Scientist: The target is a PqqD family protein from Deinococcus: MNQKYEVNPDVLVTDLDDELALLDPHTSRMYTLNAVGRAIWQALRVGGKREDQLVQVVTQEFDVAASQAQADIRTLLGDLDREGLVRRV

The starting minibinder is: MAKKILFKIPVIVPGGPGSAYDYDIDAYVYISDDDIDVEVDVDDEKIRRAAKRLVKRLIKRLLQ

Co-folded model of the target and the binder:
Amino acid sequence: MNQKYEVNPDVLVTDLDDELALLDPHTSRMYTLNAVGRAIWQALRVGGKREDQLVQVVTQEFDVAASQAQADIRTLLGDLDREGLVRRV
Amino acid sequence: MAKKILFKIPVIVPGGPGSAYDYDIDAYVYISDDDIDVEVDVDDEKIRRAAKRLVKRLIKRLLQ
Repeated sequence: MNQKYEVNPDVLVTDLDDELALLDPHTSRMYTLNAVGRAIWQALRVGGKREDQLVQVVTQEFDVAASQAQADIRTLLGDLDREGLVRRV
Repeated sequence: MAKKILFKIPVIVPGGPGSAYDYDIDAYVYISDDDIDVEVDVDDEKIRRAAKRLVKRLIKRLLQ
């Protein structure tokens, strides 16, 4: 899979300990990401990433199987893309 | 001069089982000559802190 994702730079972000809160200034919707989601968001902020690159980020930082990380990342990226918080590049 | 603005903020938790729960919170924004103060009517302290910070930044952007 060659698809890359990057964060939408308009989204406002603040840390909550090891979690993250996001606000879309265009819709006034707020979102919360748990520790794994925060790590994924921060990786995407550095530059566009493929799904397999994000699996590596998650499995290096968290005690989770690669197959579970892949499923969770796919779900999260789908949700974030649907909400306009990330974009395909 | 002070203005009071009510924001209704949908809160969404993406990416997992049980993440479909949506609720609105009320944020009250007080704008004066020198300051923007935000009060958020929610019991969860973590959500309240996040909403206060994010809404304040949103309002500052809009007033530019």

All structures and effects on binding here are computed, not measured.

Does p.Leu58Lys reduce the binder's affinity for the target?

Colleague: Yes, predicted affinity drops below that of the starting design, our reference. Leu58, on the binder's helix, rests against target Leu23 and Pro25. Lysine keeps both contacts and hydrogen-bonds to target Ser28, but placing a polar group beside that greasy patch may cost more than the bond returns.

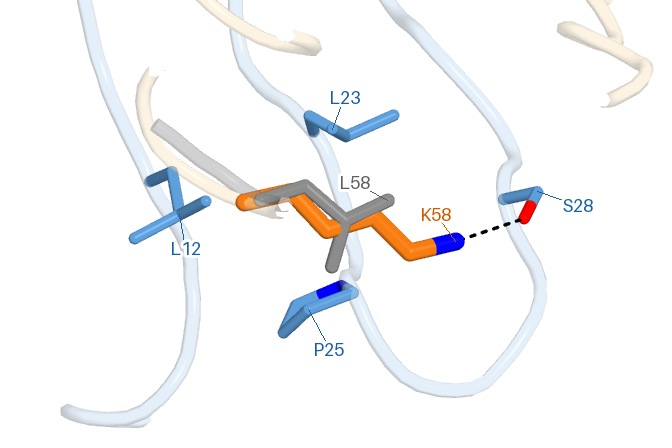
The p.Leu58Lys swap, old side chain gray and new orange, with target Leu23, Pro25 and Ser28 in blue. Here and below, any dashes link polar atoms that lie close in one sampled model; the discussion ignores those that don't recur across predictions.

Scientist: What's p.Gly15Ser likely to do to binding?

Colleague: Likely nothing. Gly15, in a binder loop, hydrogen-bonds through its backbone to target Asp79. Serine holds no lasting contact, so that bond seems dispensable.

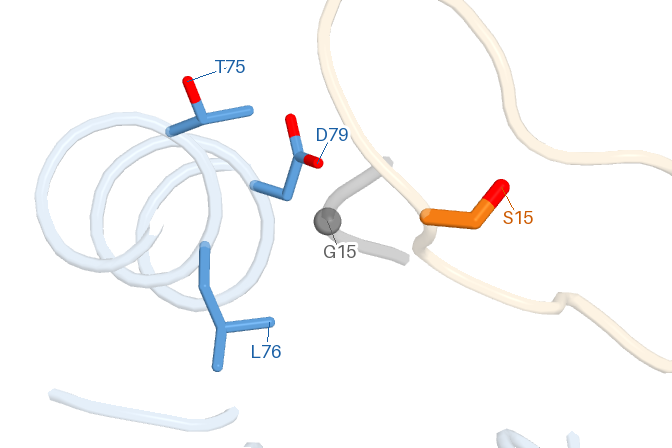
The p.Gly15Ser swap with target Thr75, Leu76 and Asp79.

Scientist: What's the verdict on p.Leu54Trp?

Colleague: Strongly unfavourable, with far weaker predicted binding. The helix's Leu54 nestles among target Leu12, Val13, Thr14, Ala21, Leu22 and Leu23. With tryptophan, no reliable complex emerges; its rings are probably too large for that pocket.

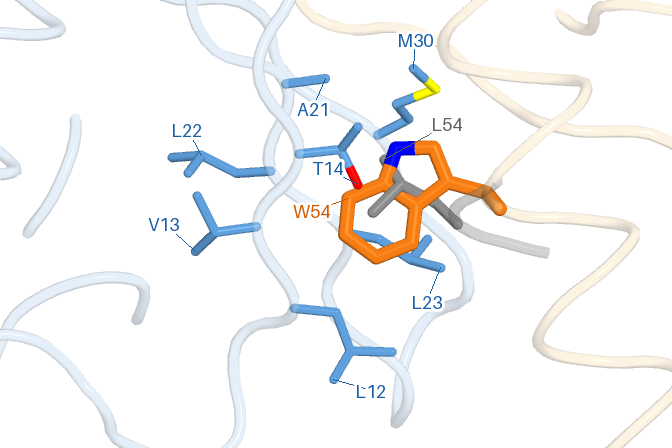
The p.Leu54Trp swap amid target Leu12 to Thr14 and Ala21 to Leu23.

Scientist: Any binding benefit from p.Gly15Val?

Colleague: No predicted benefit, no harm. The bond to target Asp79 goes, and the binder's neighbouring Pro14 leaves target Tyr31, Leu33 and Leu80. This loop may contribute little as it stands.

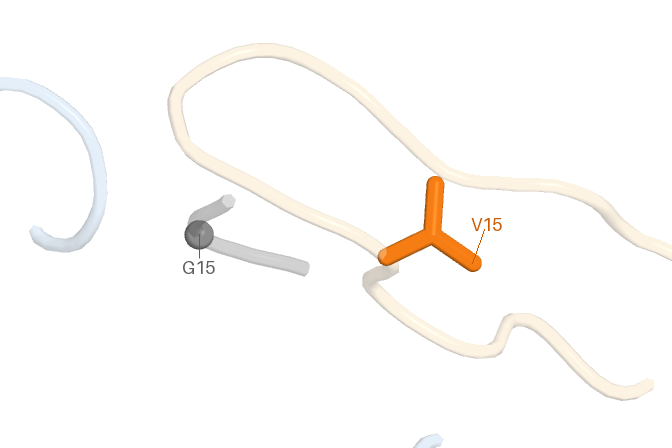
The p.Gly15Val swap, with the old binder overlaid on the new pose.

Scientist: Choose one label for p.Pro14Lys: beneficial, detrimental, or neutral.

Colleague: Neutral, by prediction. Lysine gives up proline's hydrophobic contacts for a backbone hydrogen bond with target Thr32 and a salt bridge with target Asp79, which loses its bond to binder Gly15. The gains and losses plausibly cancel.

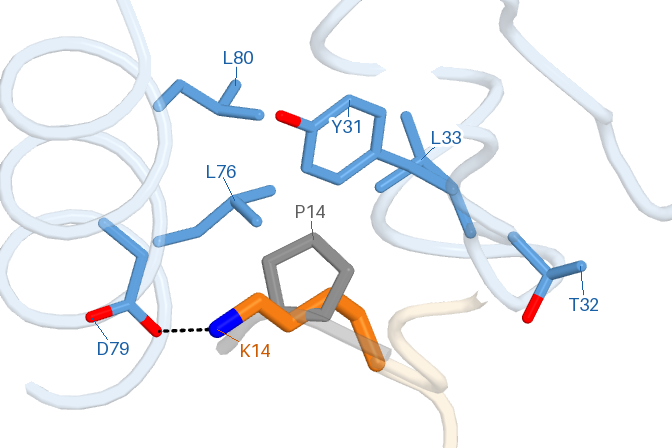
The p.Pro14Lys swap with target Tyr31, Thr32, Leu33, Asp79 and Leu80.

Scientist: Does p.Pro14Leu + p.Lys46His + p.Leu54Ile reduce affinity?

Colleague: Yes, modelled affinity decreases. Leu14 touches target Tyr31 and Leu33, though not Leu80, and gains a backbone bond with Thr32, while binder Gly15 releases target Asp79. On the helix, His46 trades a salt bridge with target Glu19 for contact with Leu16 and a hydrogen bond to Asp17. Ile54 loses target Ala21. This candidate alone can't show which swap is responsible.

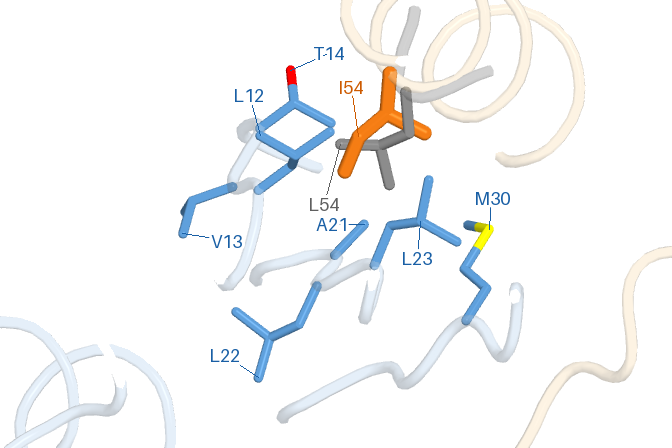
The p.Leu54Ile swap amid target Leu12 to Thr14 and Ala21 to Leu23.

Scientist: What's p.Ala51Met likely to do to binding?

Colleague: Likely diminish it greatly. Ala51, on the helix, only grazes target Met30, and with methionine the binder can't be placed with confidence. Perhaps a long side chain here stops the helix from seating.

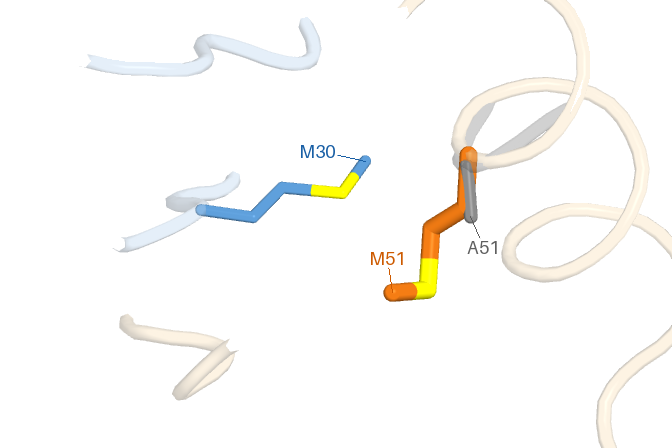
The p.Ala51Met swap beside target Met30.

Scientist: What's the verdict on p.Leu58Tyr?

Colleague: Unfavourable, with weaker predicted binding. Like lysine, tyrosine retains target Leu23 and Pro25 and hydrogen-bonds to Ser28. Both are longer than leucine and polar at the tip, which suggests this spot prefers a compact hydrophobic group.

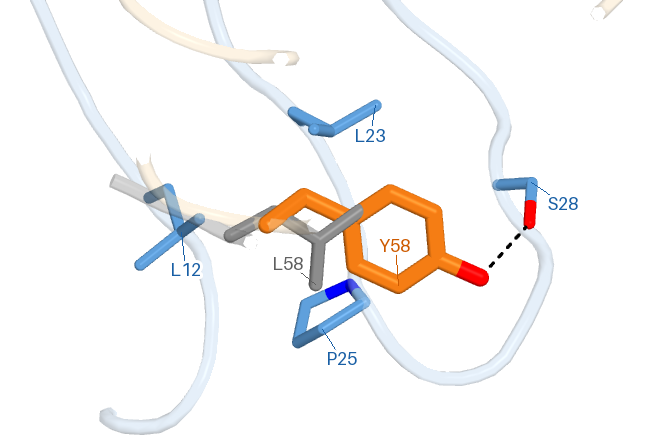
The p.Leu58Tyr swap with target Leu23, Pro25 and Ser28.

Scientist: Any binding benefit from p.Arg53Phe + p.Leu54Gln + p.Leu58His?

Colleague: None. It's a large predicted liability, with no trustworthy pose to inspect. Phenylalanine cannot reproduce Arg53's hydrogen bonds to target Thr14 and the Asp15 backbone, and the other swaps put polar groups where the helix's leucines meet hydrophobic surface. Any of these could contribute.

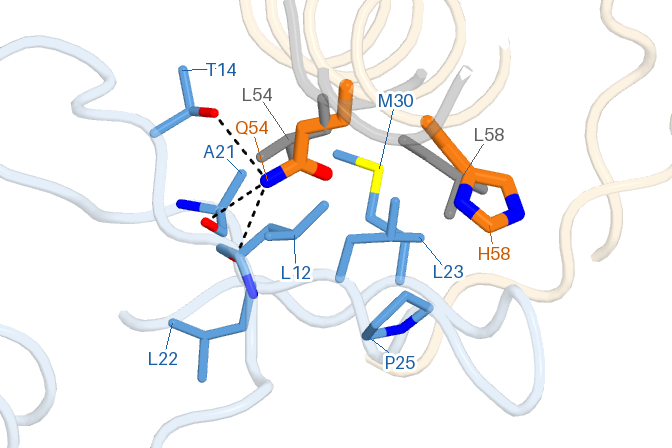
The p.Leu54Gln + p.Leu58His swaps with target Leu12, Leu23, Pro25 and Met30.

Scientist: Choose one label for p.Pro14Leu alone: beneficial, detrimental, or neutral.

Colleague: Beneficial, by prediction, so this candidate becomes the reference. Leucine keeps proline's contacts with target Tyr31, Leu33 and Leu80 and adds a backbone hydrogen bond with Thr32. It has the backbone NH that proline lacks, and combining that bond with hydrophobic contact probably explains the gain. The earlier combination containing it presumably suffered from p.Lys46His, p.Leu54Ile or both.

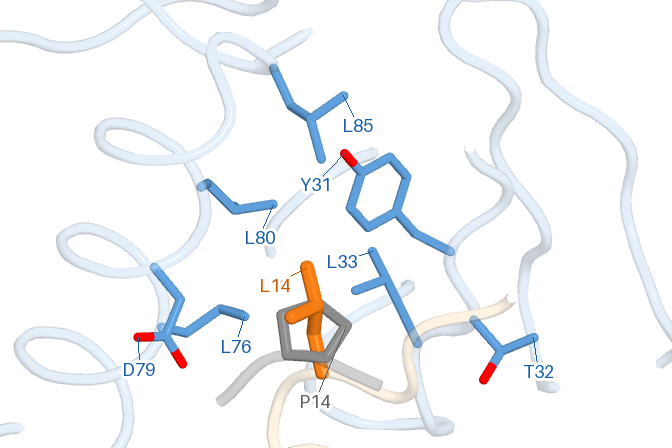
The p.Pro14Leu swap with target Tyr31, Thr32, Leu33 and Leu80.

Scientist: Does p.Leu54Val reduce the new reference's affinity?

Colleague: Yes, computed affinity falls sharply. Leu54 now reaches target Met30 as well as its earlier partners, whereas valine touches only Thr14 and Leu23. Binder Arg61 also loses a salt bridge with target Asp10. Valine appears too short to fill the pocket.

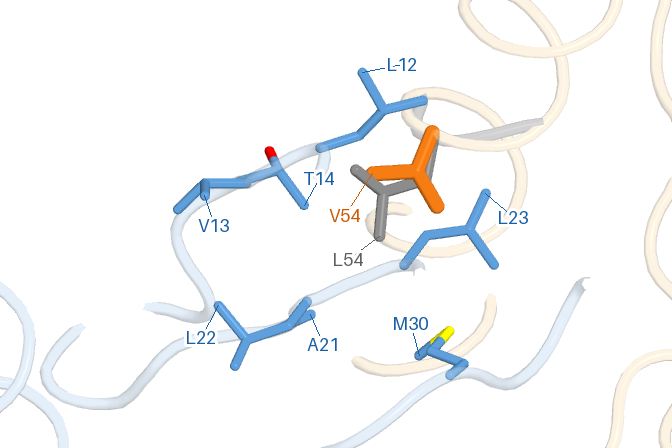
The p.Leu54Val swap with target Thr14, Ala21, Leu23 and Met30.

Scientist: What's p.Leu14Gln likely to do to binding?

Colleague: Likely diminish it. Glutamine preserves the backbone bond with target Thr32 but loses Tyr31, Leu33 and Leu80, and binder Arg57 slips off target Leu12. The backbone bond alone seems unable to account for leucine's advantage.

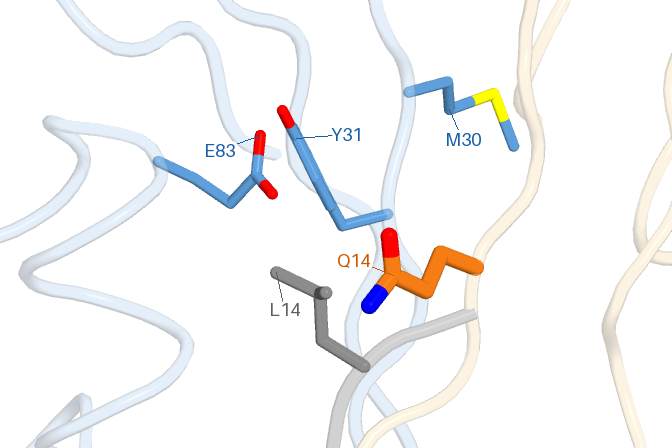
The p.Leu14Gln swap with target Met30, Tyr31 and Glu83, the old binder overlaid on the new pose.

Scientist: What's the verdict on p.Ile12Leu?

Colleague: Neutral. Predicted binding is about unchanged. Ile12, on the binder's strand, lies against target Arg29 and Tyr31 and pairs its backbone with Met30 and Thr32. Leucine loses only Arg29, and the preserved pairing and aromatic contact apparently suffice.

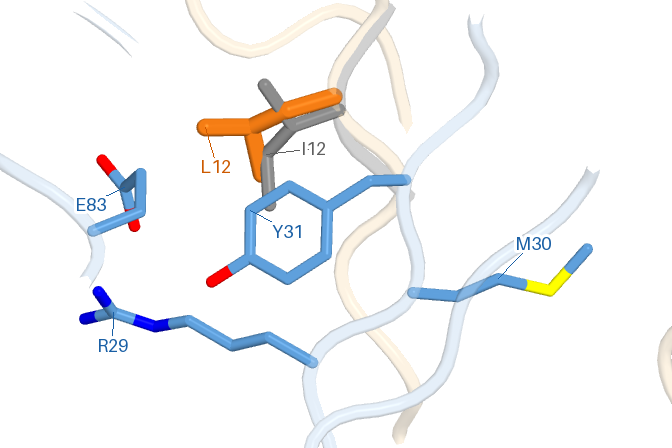
The p.Ile12Leu swap with target Arg29, Met30 and Tyr31.

Scientist: Any binding benefit from p.Leu14Phe?

Colleague: Neither benefit nor harm is predicted. Phenylalanine keeps all of leucine's contacts and also reaches target Leu76, Asp79 and Leu85. The patch seems to accept a larger hydrophobic group, but the contacts don't explain why it gains nothing.

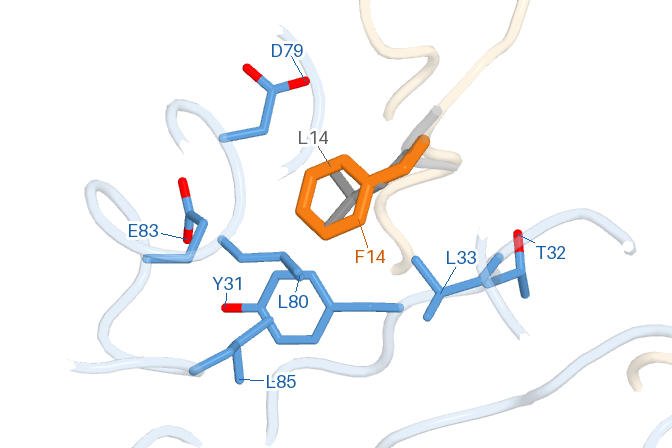
The p.Leu14Phe swap with target Tyr31, Leu33, Asp79, Leu80 and Leu85.

Scientist: Choose one label for p.Arg53Lys: beneficial, detrimental, or neutral.

Colleague: Neutral, as modelled. Arginine's hydrogen bonds to target Thr14 and Asp15 give way to a faint brush with Thr14, and binder Leu54 loses target Met30. Those bonds may be worth little because water competes for them.

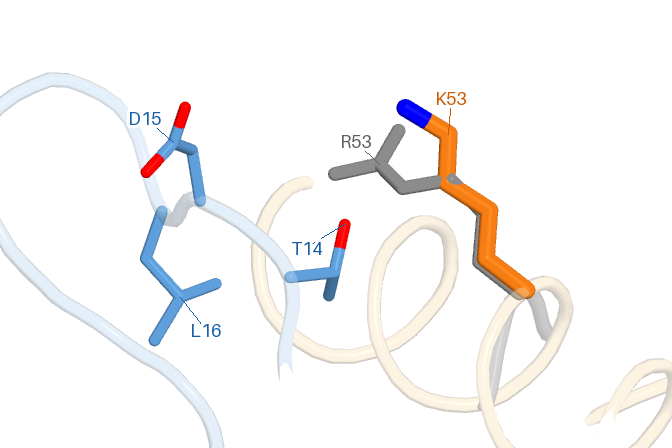
The p.Arg53Lys swap with target Thr14, Asp15 and Leu16.

Scientist: Does p.Arg61Lys reduce affinity?

Colleague: No, predicted affinity seems steady. Near the helix's end, Arg61 forms a salt bridge with target Asp10 and hydrogen-bonds to its backbone. Lysine instead leans on target Leu12, so the charge pair looks optional.

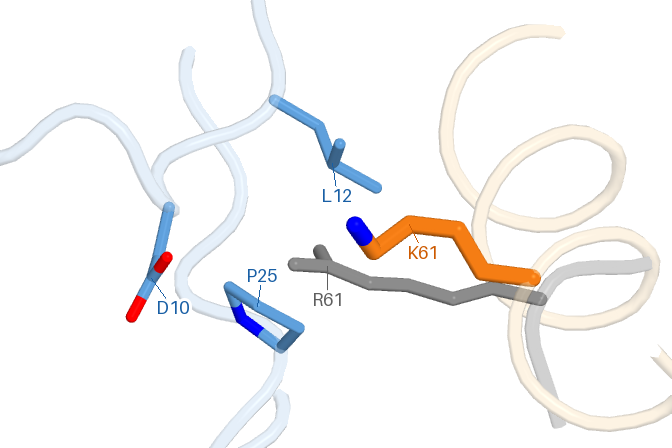
The p.Arg61Lys swap with target Asp10, Leu12 and Pro25.

Scientist: What's p.Arg57Asp likely to do to binding?

Colleague: Likely nothing. The helix's Arg57 lies against target Leu12 and bonds to the Val13 backbone, while aspartate hardly reaches Leu12. Binder Arg53 also loses its bond to target Asp15, and binder Arg61 its salt bridge. Tolerating even a charge reversal suggests these polar contacts are secondary.

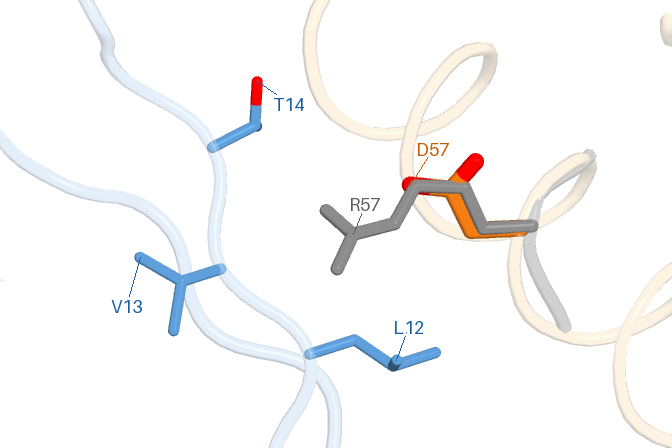
The p.Arg57Asp swap with target Leu12, Val13 and Thr14.

Scientist: What's the verdict on p.Ile9Phe + p.Ile12Leu + p.Val13Ile?

Colleague: Unfavourable, with weaker binding expected. Along the binder's strand, position 9 leaves target Met30 and only skims Ser28. Position 12 keeps target Arg29 and Met30 but loses Tyr31 and the Thr32 backbone bond, while position 13 still just grazes Thr32. On the helix, Ala51 replaces Ile47 against target Met30, and Arg61 releases target Asp10. Since p.Ile12Leu alone is neutral, the other swaps or the combination probably disturb the fit.

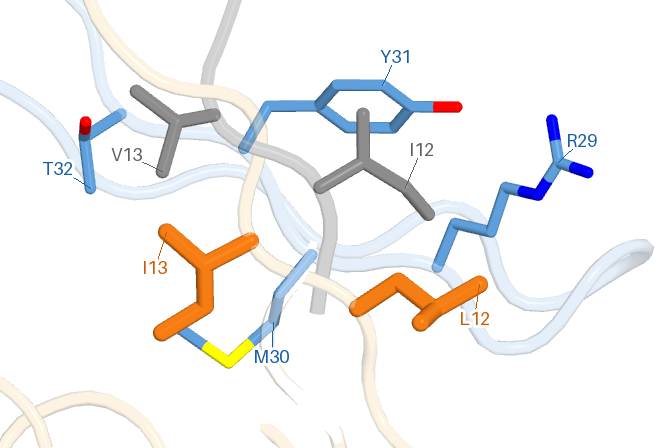
The p.Ile12Leu + p.Val13Ile swaps with target Arg29 to Thr32, the old binder overlaid on the new pose.

Scientist: Any binding benefit from p.Pro10Thr + p.Ile12Val + p.Gly15Ser?

Colleague: Yes, a predicted benefit, and this candidate becomes the reference. On the strand, Thr10 keeps proline's contact with target Arg29 and backbone bond with Met30, and adds a backbone bond with Ser28. Val12 retains target Arg29, Met30 and Tyr31 but loses the Thr32 bond. Ser15 has no stable partner, where glycine brushes target Leu76.

Elsewhere, binder Phe7 meets target Ser28, binder Leu58 gains target Leu12, and binder Arg53 rests on target Thr14 instead of hydrogen-bonding to it. Binder Leu14 loses target Thr32 and Leu33. Replacing proline may extend strand pairing toward Ser28, but no swap can be credited alone.

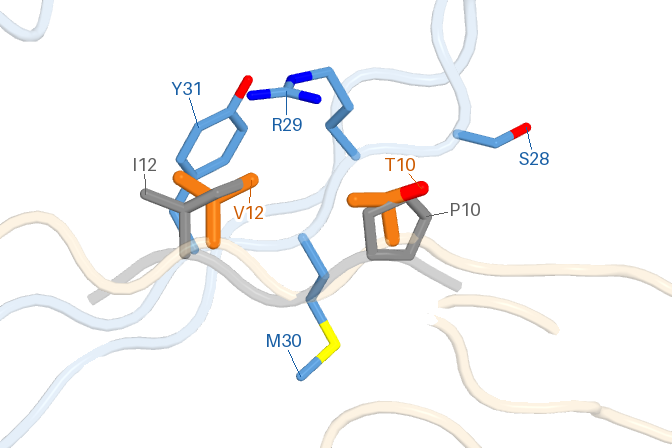
The p.Pro10Thr + p.Ile12Val swaps with target Ser28 to Tyr31.

Scientist: Which design is best overall?

Colleague: The one carrying p.Pro10Thr + p.Ile12Val + p.Pro14Leu + p.Gly15Ser. It is predicted to bind far better than the start, with a confidently modelled interface.

Its sequence is: MAKKILFKITVVVLSGPGSAYDYDIDAYVYISDDDIDVEVDVDDEKIRRAAKRLVKRLIKRLLQ

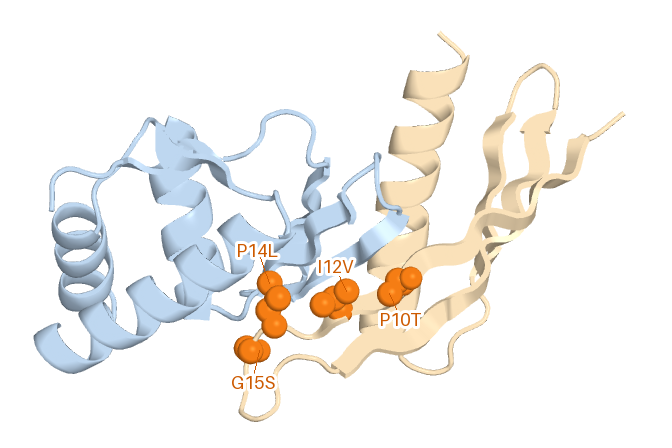
The final complex, target pale blue and binder pale orange, with side chains changed from the start as orange spheres.

Scientist: So what does this target want from a binder?

Colleague: The predictions favour a strand that pairs with the target's backbone around Met30, beside a helix with closely fitted hydrophobic side chains. On the strand, they favour threonine at 10 together with valine at 12, though isoleucine and leucine also serve at 12. In the loop, position 14 does best with leucine or phenylalanine against target Tyr31, while 15 is tolerant. Prolines along this edge are worth questioning, because they can't donate a backbone hydrogen bond.

On the helix, the predictions favour leucine at 54 among target Leu12, Ala21 and Leu23, leucine at 58 against target Pro25, and a small residue at 51. They disfavour enlarging or shortening 54, lengthening 51, and long, polar-tipped groups at 58. The arginines at 53, 57 and 61 each tolerate a swap, so hydrophobic fit and backbone pairing appear to matter more than side-chain hydrogen bonds or salt bridges.